The target is a Maf-like protein from Magnoliopsida.

Target sequence: MASKRSSFKIILGSSSVARRRILAEMGYEFTIVTADIDEKGIRKETPEELVMALAEAKADAILSKLQIKDYLAEDLPPTLLITADTVVEYKGTIREKPSSEEEAREFVKGYSGSHGGVVGSVLVTNLKTGTRKGGWERAEVYFYDIPDEVIDNMIEEGISLNVAGGLMLEHPLTLPFVESVVGSTDCVMGLPKALTESLIQEAL

Starting minibinder sequence: GRPPLHNYPEGPNGDVETQREVLEDILRYYQVRYADLEAQEESEENRREMRETAAAIAAVKQWLAELDQ

Backbone model:
């Protein structure tokens, strides 16, 4: 029972709650399949190269877990695997998830009255044809001054440890201090909608 | 032609989102989350997540109302 004439299926290759919710907001049904990769073992000179390499590595790892023959039949709709990665760039330094509360506090203090760049990749792999289409998008988040008490609360909640650069735009503690976003909020949150839609169409 | 679709740069179509526009985007995000949770099987974790999401919705609505003052 496809809702569209050219139906297809989606596997989201991410455990990110934000990515799941954004993809659902776009109107897609999907299943989730993830695989572990050694993210710290992948290093690149630029954030764009890094997030693309990580999205590729995630796709490769997930493909190794799947029974690919189940996706190749001519009478089946294609299945698209979507993988993604996100980093923050701050004053020329790439920031992944903080390694400690002390690092998370340092990261968040840096954004106060300042800004952080968010670079996110999306890779769409057509499991039927083997086609891969990928891209990246950048956004900048500008902040008002963030009181030390608020930063302390953010760290106590522990949420900053689970996101790139300690930057979780959508959290109610953070949100009042966001002054503006150059680019899209969905890019900042982890899944650029326009890019994802475009890559889906190209991969079909 | 059309502009390139890959590697969307921040640019004319990725305009600056004001604080209000960001809040409106996040409100929609949480509202979708809440609806998704309502559709799931009831559980202690599901009920907790619904309460947290409802609180986030309320907080965002409060901030939006304050921008009008």
């Amino acid at each position: 029972m496809a809702s569209k004439r050219s139906s297809f299926k989606i596997i989201l290759g991410s455990s990110s709650v934000a990515r799941r919710r954004i993809l659902a907001e776009m109107g897609y049904e999907f299943t989730i399949v993830t695989a572990d990769i050694d993210e710290k073992g992948i290093r690149k000179e630029t954030p764009e190269e890094l997030v693309m390499a990580l999205a590729e590595a995630k796709a490769d790892a997930i493909l190794s877990k799947l029974q690919i023959k189940d996706y190749l039949a001519e009478d089946l709709p294609p299945t698209l695997l979507i993988t993604a990665d996100t980093v923050v760039e701050y004053k020329g330094t790439i920031r992944e998830k903080p390694s400690s509360e002390e690092e998370a506090r340092e990261f968040v203090k840096g954004y106060s009255g300042s800004h952080g760049g968010v670079v996110g990749s999306v890779l769409v792999t057509n499991l039927k044809t083997g086609t891969r289409k990928g891209g990246w998008e950048r956004a900048e988040v500008y902040f008002y001054d963030i009181p030390d008490e608020v930063i302390d609360n953010m760290i106590e909640e522990g949420i900053s440890l689970n996101v790139a650069g300690g930057l979780m735009l959508e959290h109610p503690l953070t949100l009042p201090f966001v002054e503006s976003v150059v680019g899209s909020t969905d890019c900042v949150m982890g899944l650029p909608k326009a890019l994802t839609e475009s890559l889906i169409q190209e991969a079909l | 032609g059309r502009p390139p679709l890959h590697n969307y740069p921040e640019g004319p179509n990725g305009d600056v989102e004001t604080q209000r526009e960001v809040l409106e985007d996040i409100l929609r995000y949480y509202q979708v989350r809440y609806a998704d949770l309502e559709a799931q099987e009831e559980s202690e974790e599901n009920r907790r997540e619904m309460r947290e999401t409802a609180a986030a919705i309320a907080a965002v609505k409060q901030w939006l109302a304050e921008l009008d003052q």

Every structure and binding outcome here is a computed prediction rather than a measurement.

## Tyr29 to Gln

The Tyr29 to Gln variant's predicted grip on the target is far looser than that of the starting design, our first template. Tyr29, in the binder's first helix, lies against target Arg21 and Met189, whereas the glutamine variant has no reliably modelled position on the target. A smaller, polar amide probably cannot replace the ring's broad packing surface, and Tyr29 stays.

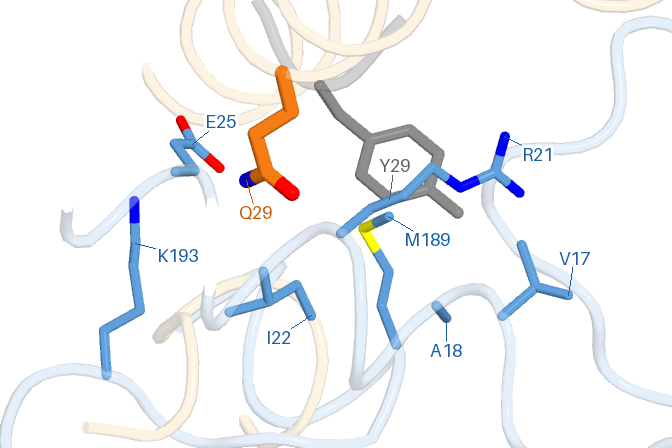
Tyr29 to Gln, overlaid on the template's pose, with the old side chain gray, the new one orange and target residues, including Arg21, Met189 and Lys193, blue. Only one of the repeated predictions is pictured each time, with dashes for its possible hydrogen bonds; the text counts only contacts that most of the models share.

## Gln19 to Met

In terms of predicted binding, Gln19 to Met is a step backward from the template. This first-helix glutamine hydrogen-bonds to the backbone of target Pro176 and Val178, while its own backbone pairs with target Glu179. Methionine has similar reach but lacks the amide, a likely reason for the loss, although its placement is too uncertain to interpret. Gln19 is kept.

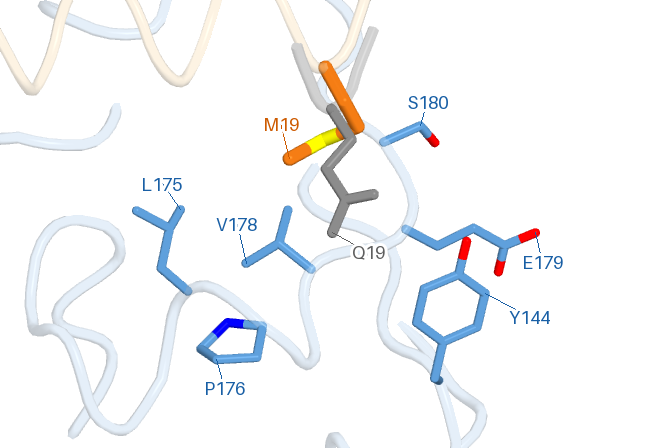
Gln19 to Met beside target Leu175, Pro176, Val178 and Glu179.

## Glu10 to Gly

With Glu10 to Gly, the modelled complex seems much more loosely bound, so the template stands. Binder Glu10 sits in a loop with no persistent target partner, and the variant has no dependable binding mode. Contacts do not explain this, though glycine may make the loop too flexible.

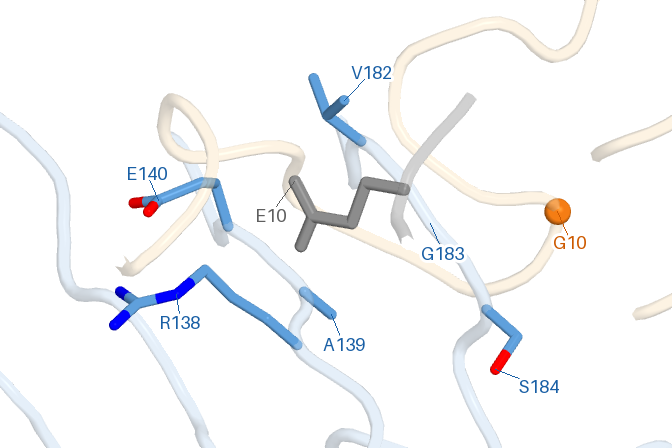
Glu10 to Gly, overlaid on the template's pose, with target Arg138, Glu140 and Val182.

## His6 to Thr

When His6 changes to Thr, affinity is expected to decrease. This binder loop residue trades a glancing contact with target Leu195 for an equally faint one with target Arg138, and the binder shifts. Such marginal contacts say little about the cause. His6 remains.

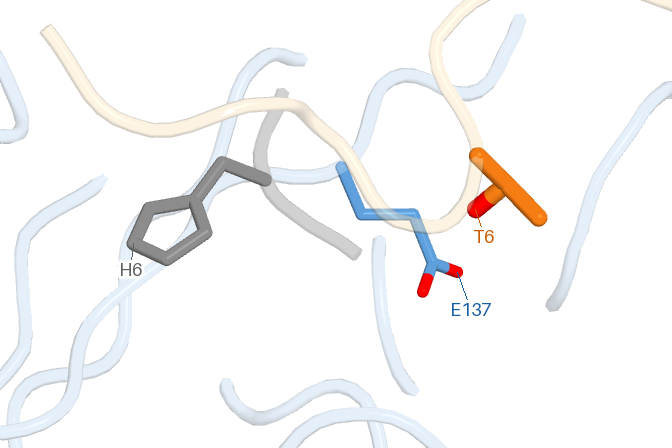
His6 to Thr near target Glu137, with the template overlaid on the new pose.

## Asp25 to Glu

The Asp25 to Glu variant is predicted to hold the target far more loosely than the template does. Asp25, in the binder's first helix, both touches and hydrogen-bonds to target Thr185; with glutamate, no convincing arrangement emerges. Since the charge is unchanged, the extra methylene may simply overshoot a closely spaced hydrogen bond. Asp25 is retained.

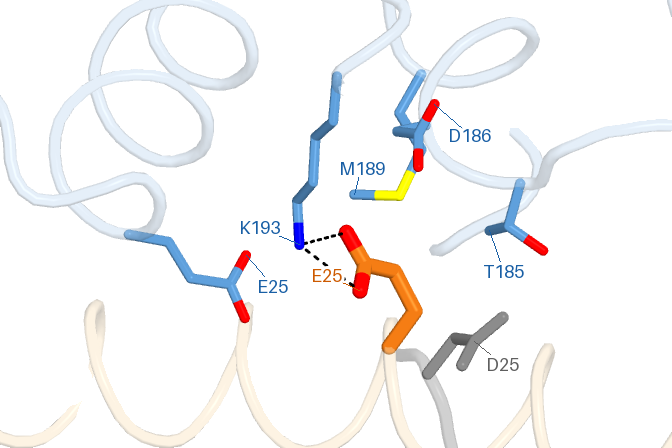
Binder Asp25 to Glu among target Thr185, Asp186, Met189 and Lys193.

## Gly14 to Ala

For computed binding, Gly14 to Ala is a large step backward and is dropped. The binder's loop glycine makes no lasting target contact, and the alanine variant cannot be placed with confidence, so contacts offer no explanation. The loop may need a backbone conformation, or a close fit, that a methyl group disfavors.

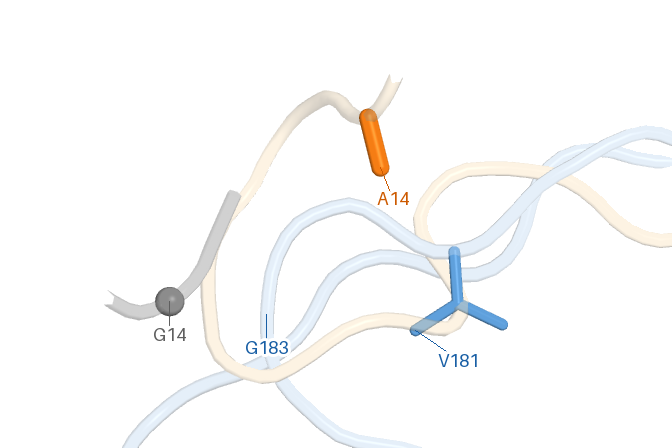
Gly14 to Ala, overlaid on the template's pose, beside target Val181 and Gly183.

## Asp15 to Gln

With Asp15 to Gln, the modelled complex seems more tightly bound, and this variant becomes the template. The loop residue keeps its main-chain hydrogen bond to target Gly183 and now also rests against Gly183 and Ser184, while binder Val22 loses contact with target Leu169. The added packing could help, as could removing a negative charge that is costly to shield from water.

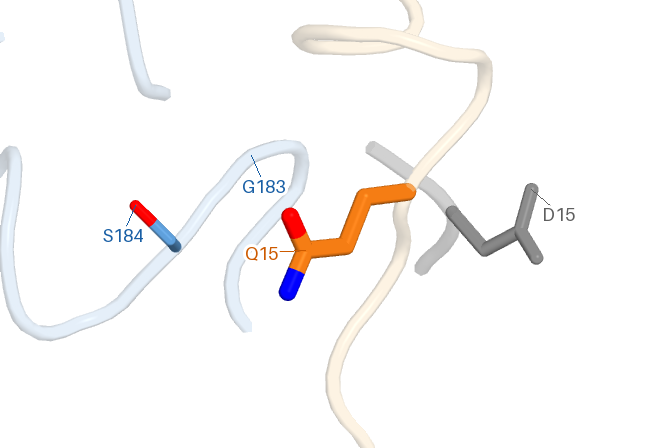
Asp15 to Gln beside target Gly183 and Ser184.

## Pro4 to Arg

If Pro4 changes to Arg, predicted affinity stays about where it is. The loop proline sits against target Gly135, whereas arginine only brushes target Glu179, and binder Trp63 loses contact with target Pro172 and Leu175. The proline's contact appears dispensable, but the template is unchanged.

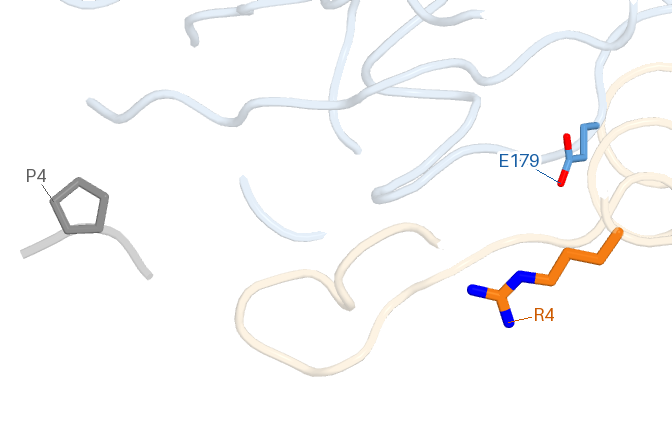
Pro4 to Arg near target Glu179, with the template overlaid on the new pose.

## Trp63 to Leu

The Trp63 to Leu variant has a tighter predicted grip and is carried forward. From the binder's second helix, tryptophan covers target Pro172, Leu175 and Pro176. Leucine keeps the latter two, while binder Ala59 picks up Pro172. The smaller hydrophobic side chain plausibly lets the helix settle more comfortably on this nonpolar patch.

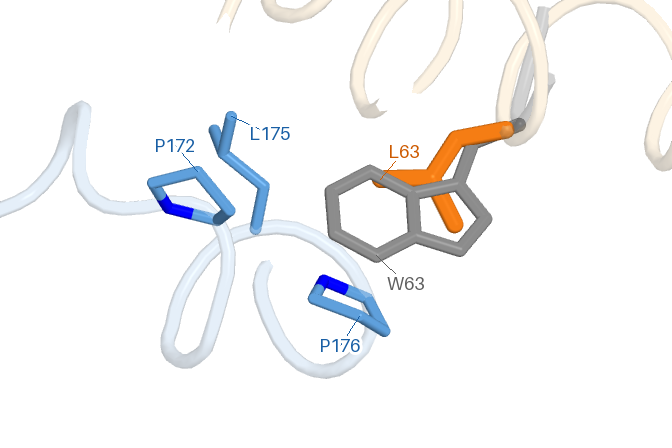
Trp63 to Leu beside target Pro172, Leu175 and Pro176.

## Arg33 to Phe

In terms of modelled binding, Arg33 to Phe is an improvement and joins the template. Arg33, in the first helix, lies against target Arg21, putting two positive charges together. Phenylalanine contacts target Val17, Arg20 and Arg21, probably relieving repulsion while using the valine and the arginines' aliphatic stems as a packing surface.

The binder also shifts, so the gain may not be wholly local. Its Gln19 adds a hydrogen bond to the backbone of target Leu175, and its Tyr29 moves from target Arg21 to Ile22 and Glu25. Binder Tyr8 and Tyr30 lose their packing against target Val182 and Glu170, respectively.

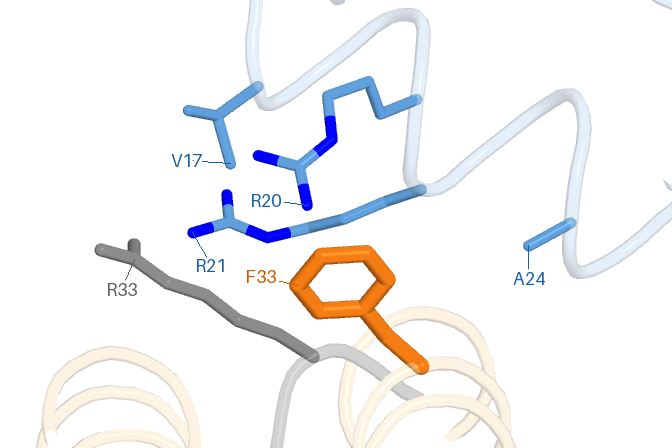
Arg33 to Phe among target Val17, Arg20, Arg21 and Ala24.

## Gln15 to Thr

With Gln15 to Thr, the predicted complex seems about as tightly bound, and Gln15 stays. Both loop residues make the main-chain hydrogen bond to target Gly183, which suggests that glutamine's particular shape is not required.

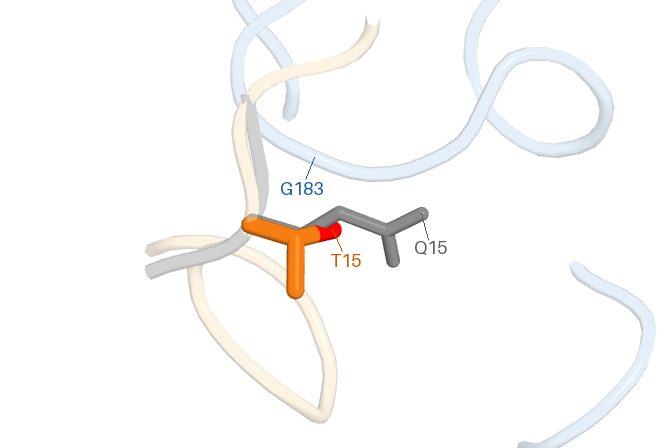
Gln15 to Thr beside target Gly183.

## Leu23 to Phe

On changing Leu23 to Phe, affinity is expected to hold roughly steady. Either side chain reaches from the first helix to target Leu175. Binder Ile26 and Val60 gain contacts with target Leu169 and Leu175, respectively, but binder Gln19 loses its bond to the Leu175 backbone. These changes may offset each other, and the template keeps leucine.

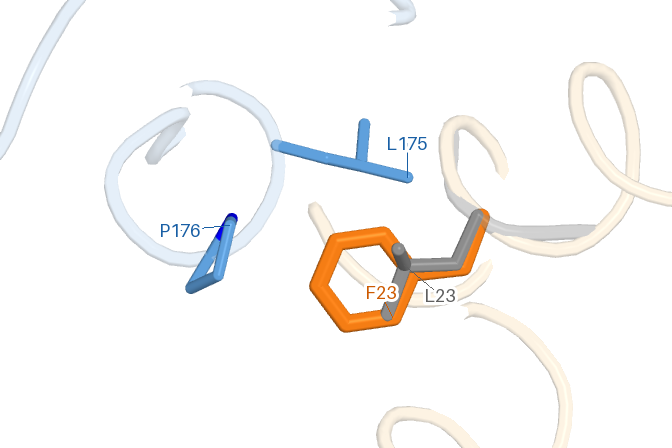
Leu23 to Phe beside target Leu175 and Pro176.

## Gly11 to Glu

The Gly11 to Glu variant's computed grip is essentially no tighter or looser than before. The loop glycine grazes target Arg138, while glutamate leans on target Val182, and binder Tyr30 regains its packing against target Glu170. The extra contacts bring no evident benefit, and Gly11 remains.

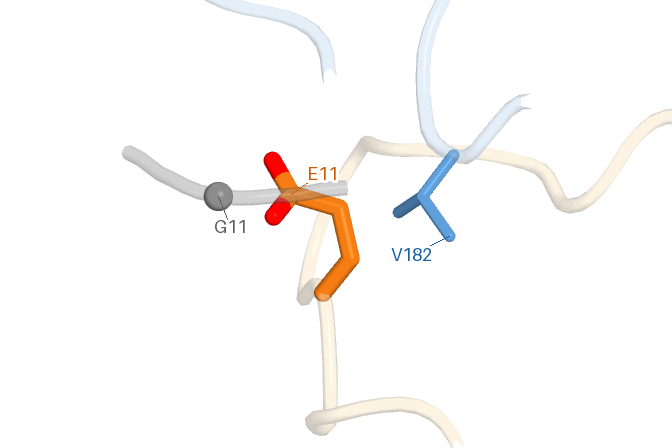
Gly11 to Glu near target Val182, with the template overlaid on the new pose.

## Gln15 to Lys

For predicted binding, Gln15 to Lys is neither a clear gain nor a loss, and it is not adopted. The loop's backbone bond to target Gly183 again persists. Since glutamine, threonine and lysine fare alike, the earlier gain here more likely reflects removing aspartate than any packing specific to glutamine.

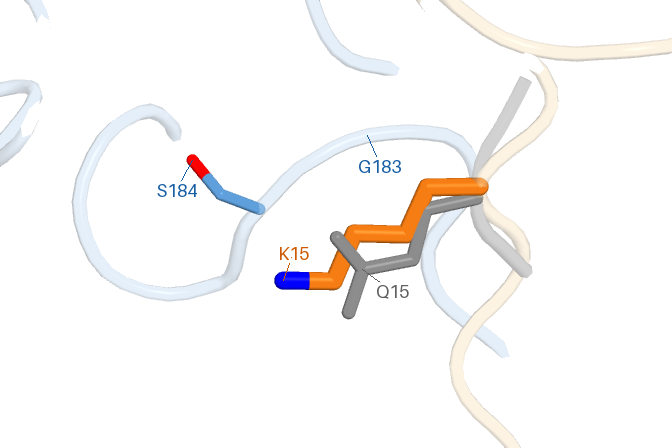
Gln15 to Lys beside target Gly183 and Ser184.

## Tyr8 to Val

With Tyr8 to Val, the modelled complex seems about as firmly bound, so Tyr8 stays. Tyrosine rests on target Trp136, whereas valine meets target Tyr142. Binder Arg2 now touches target Tyr144 and hydrogen-bonds to it through its own backbone, and binder Leu5 reaches target Gly113. This loop appears to have several comparable ways of lying on the target.

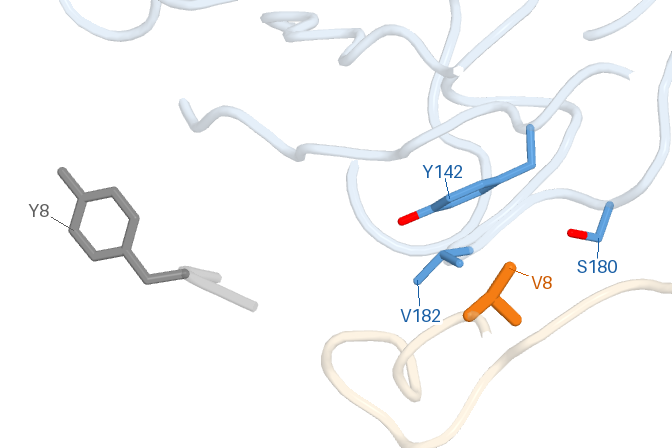
Tyr8 to Val near target Tyr142, Ser180 and Val182, with the template overlaid on the new pose.

## Asn7 to Asp

After the Asn7 to Asp substitution, affinity is predicted to stay about the same. Neither loop residue engages the target consistently, though binder Tyr8 regains contact with target Val182. The new charge probably has little to interact with, and the template stands.

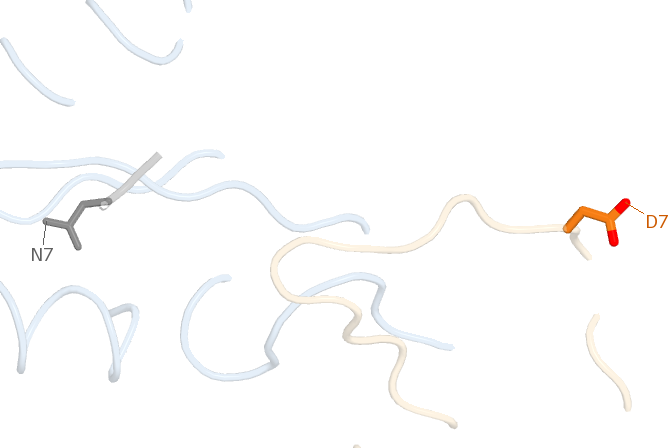
Asn7 to Asp, with the template overlaid on the new pose and no target residue near enough to draw.

## What the target wants

The best design overall carries Asp15 to Gln, Trp63 to Leu and Arg33 to Phe. Its interface is confidently modelled, and its predicted binding is far better than the starting design's.

Final sequence: GRPPLHNYPEGPNGQVETQREVLEDILRYYQVFYADLEAQEESEENRREMRETAAAIAAVKQLLAELDQ

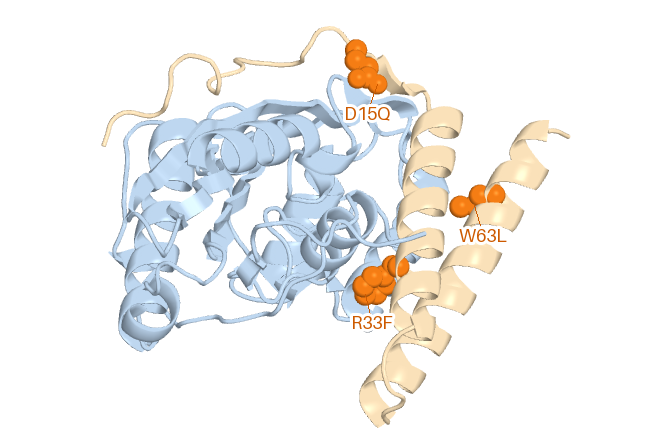
The final complex, with the target pale blue, the binder pale orange and side chains that differ from the start as orange spheres.

The predictions favor a binder that hydrogen-bonds along the target's backbone. Binder Gln15, Glu17 and Gln19 pair through their main chains with target Gly183, Val181 and Glu179. Position 19 prefers glutamine's amide to methionine, and position 25 prefers the short aspartate beside target Thr185. Position 15 accepts glutamine, threonine or lysine.

Around these bonds, they favor well-fitted aromatic and nonpolar side chains: tyrosine at 29 against target Met189, phenylalanine at 33 against target Val17, Arg20 and Arg21, and leucine at 63 against target Leu175 and Pro176. Either leucine or phenylalanine serves at 23.

They argue against aspartate at 15, glutamate at 25, glutamine at 29, arginine at 33 and bulky tryptophan at 63. The binder's loop tolerates the substitutions tried at 4, 7, 8 and 11, but His6, Glu10 and Gly14 are best kept despite making little direct contact.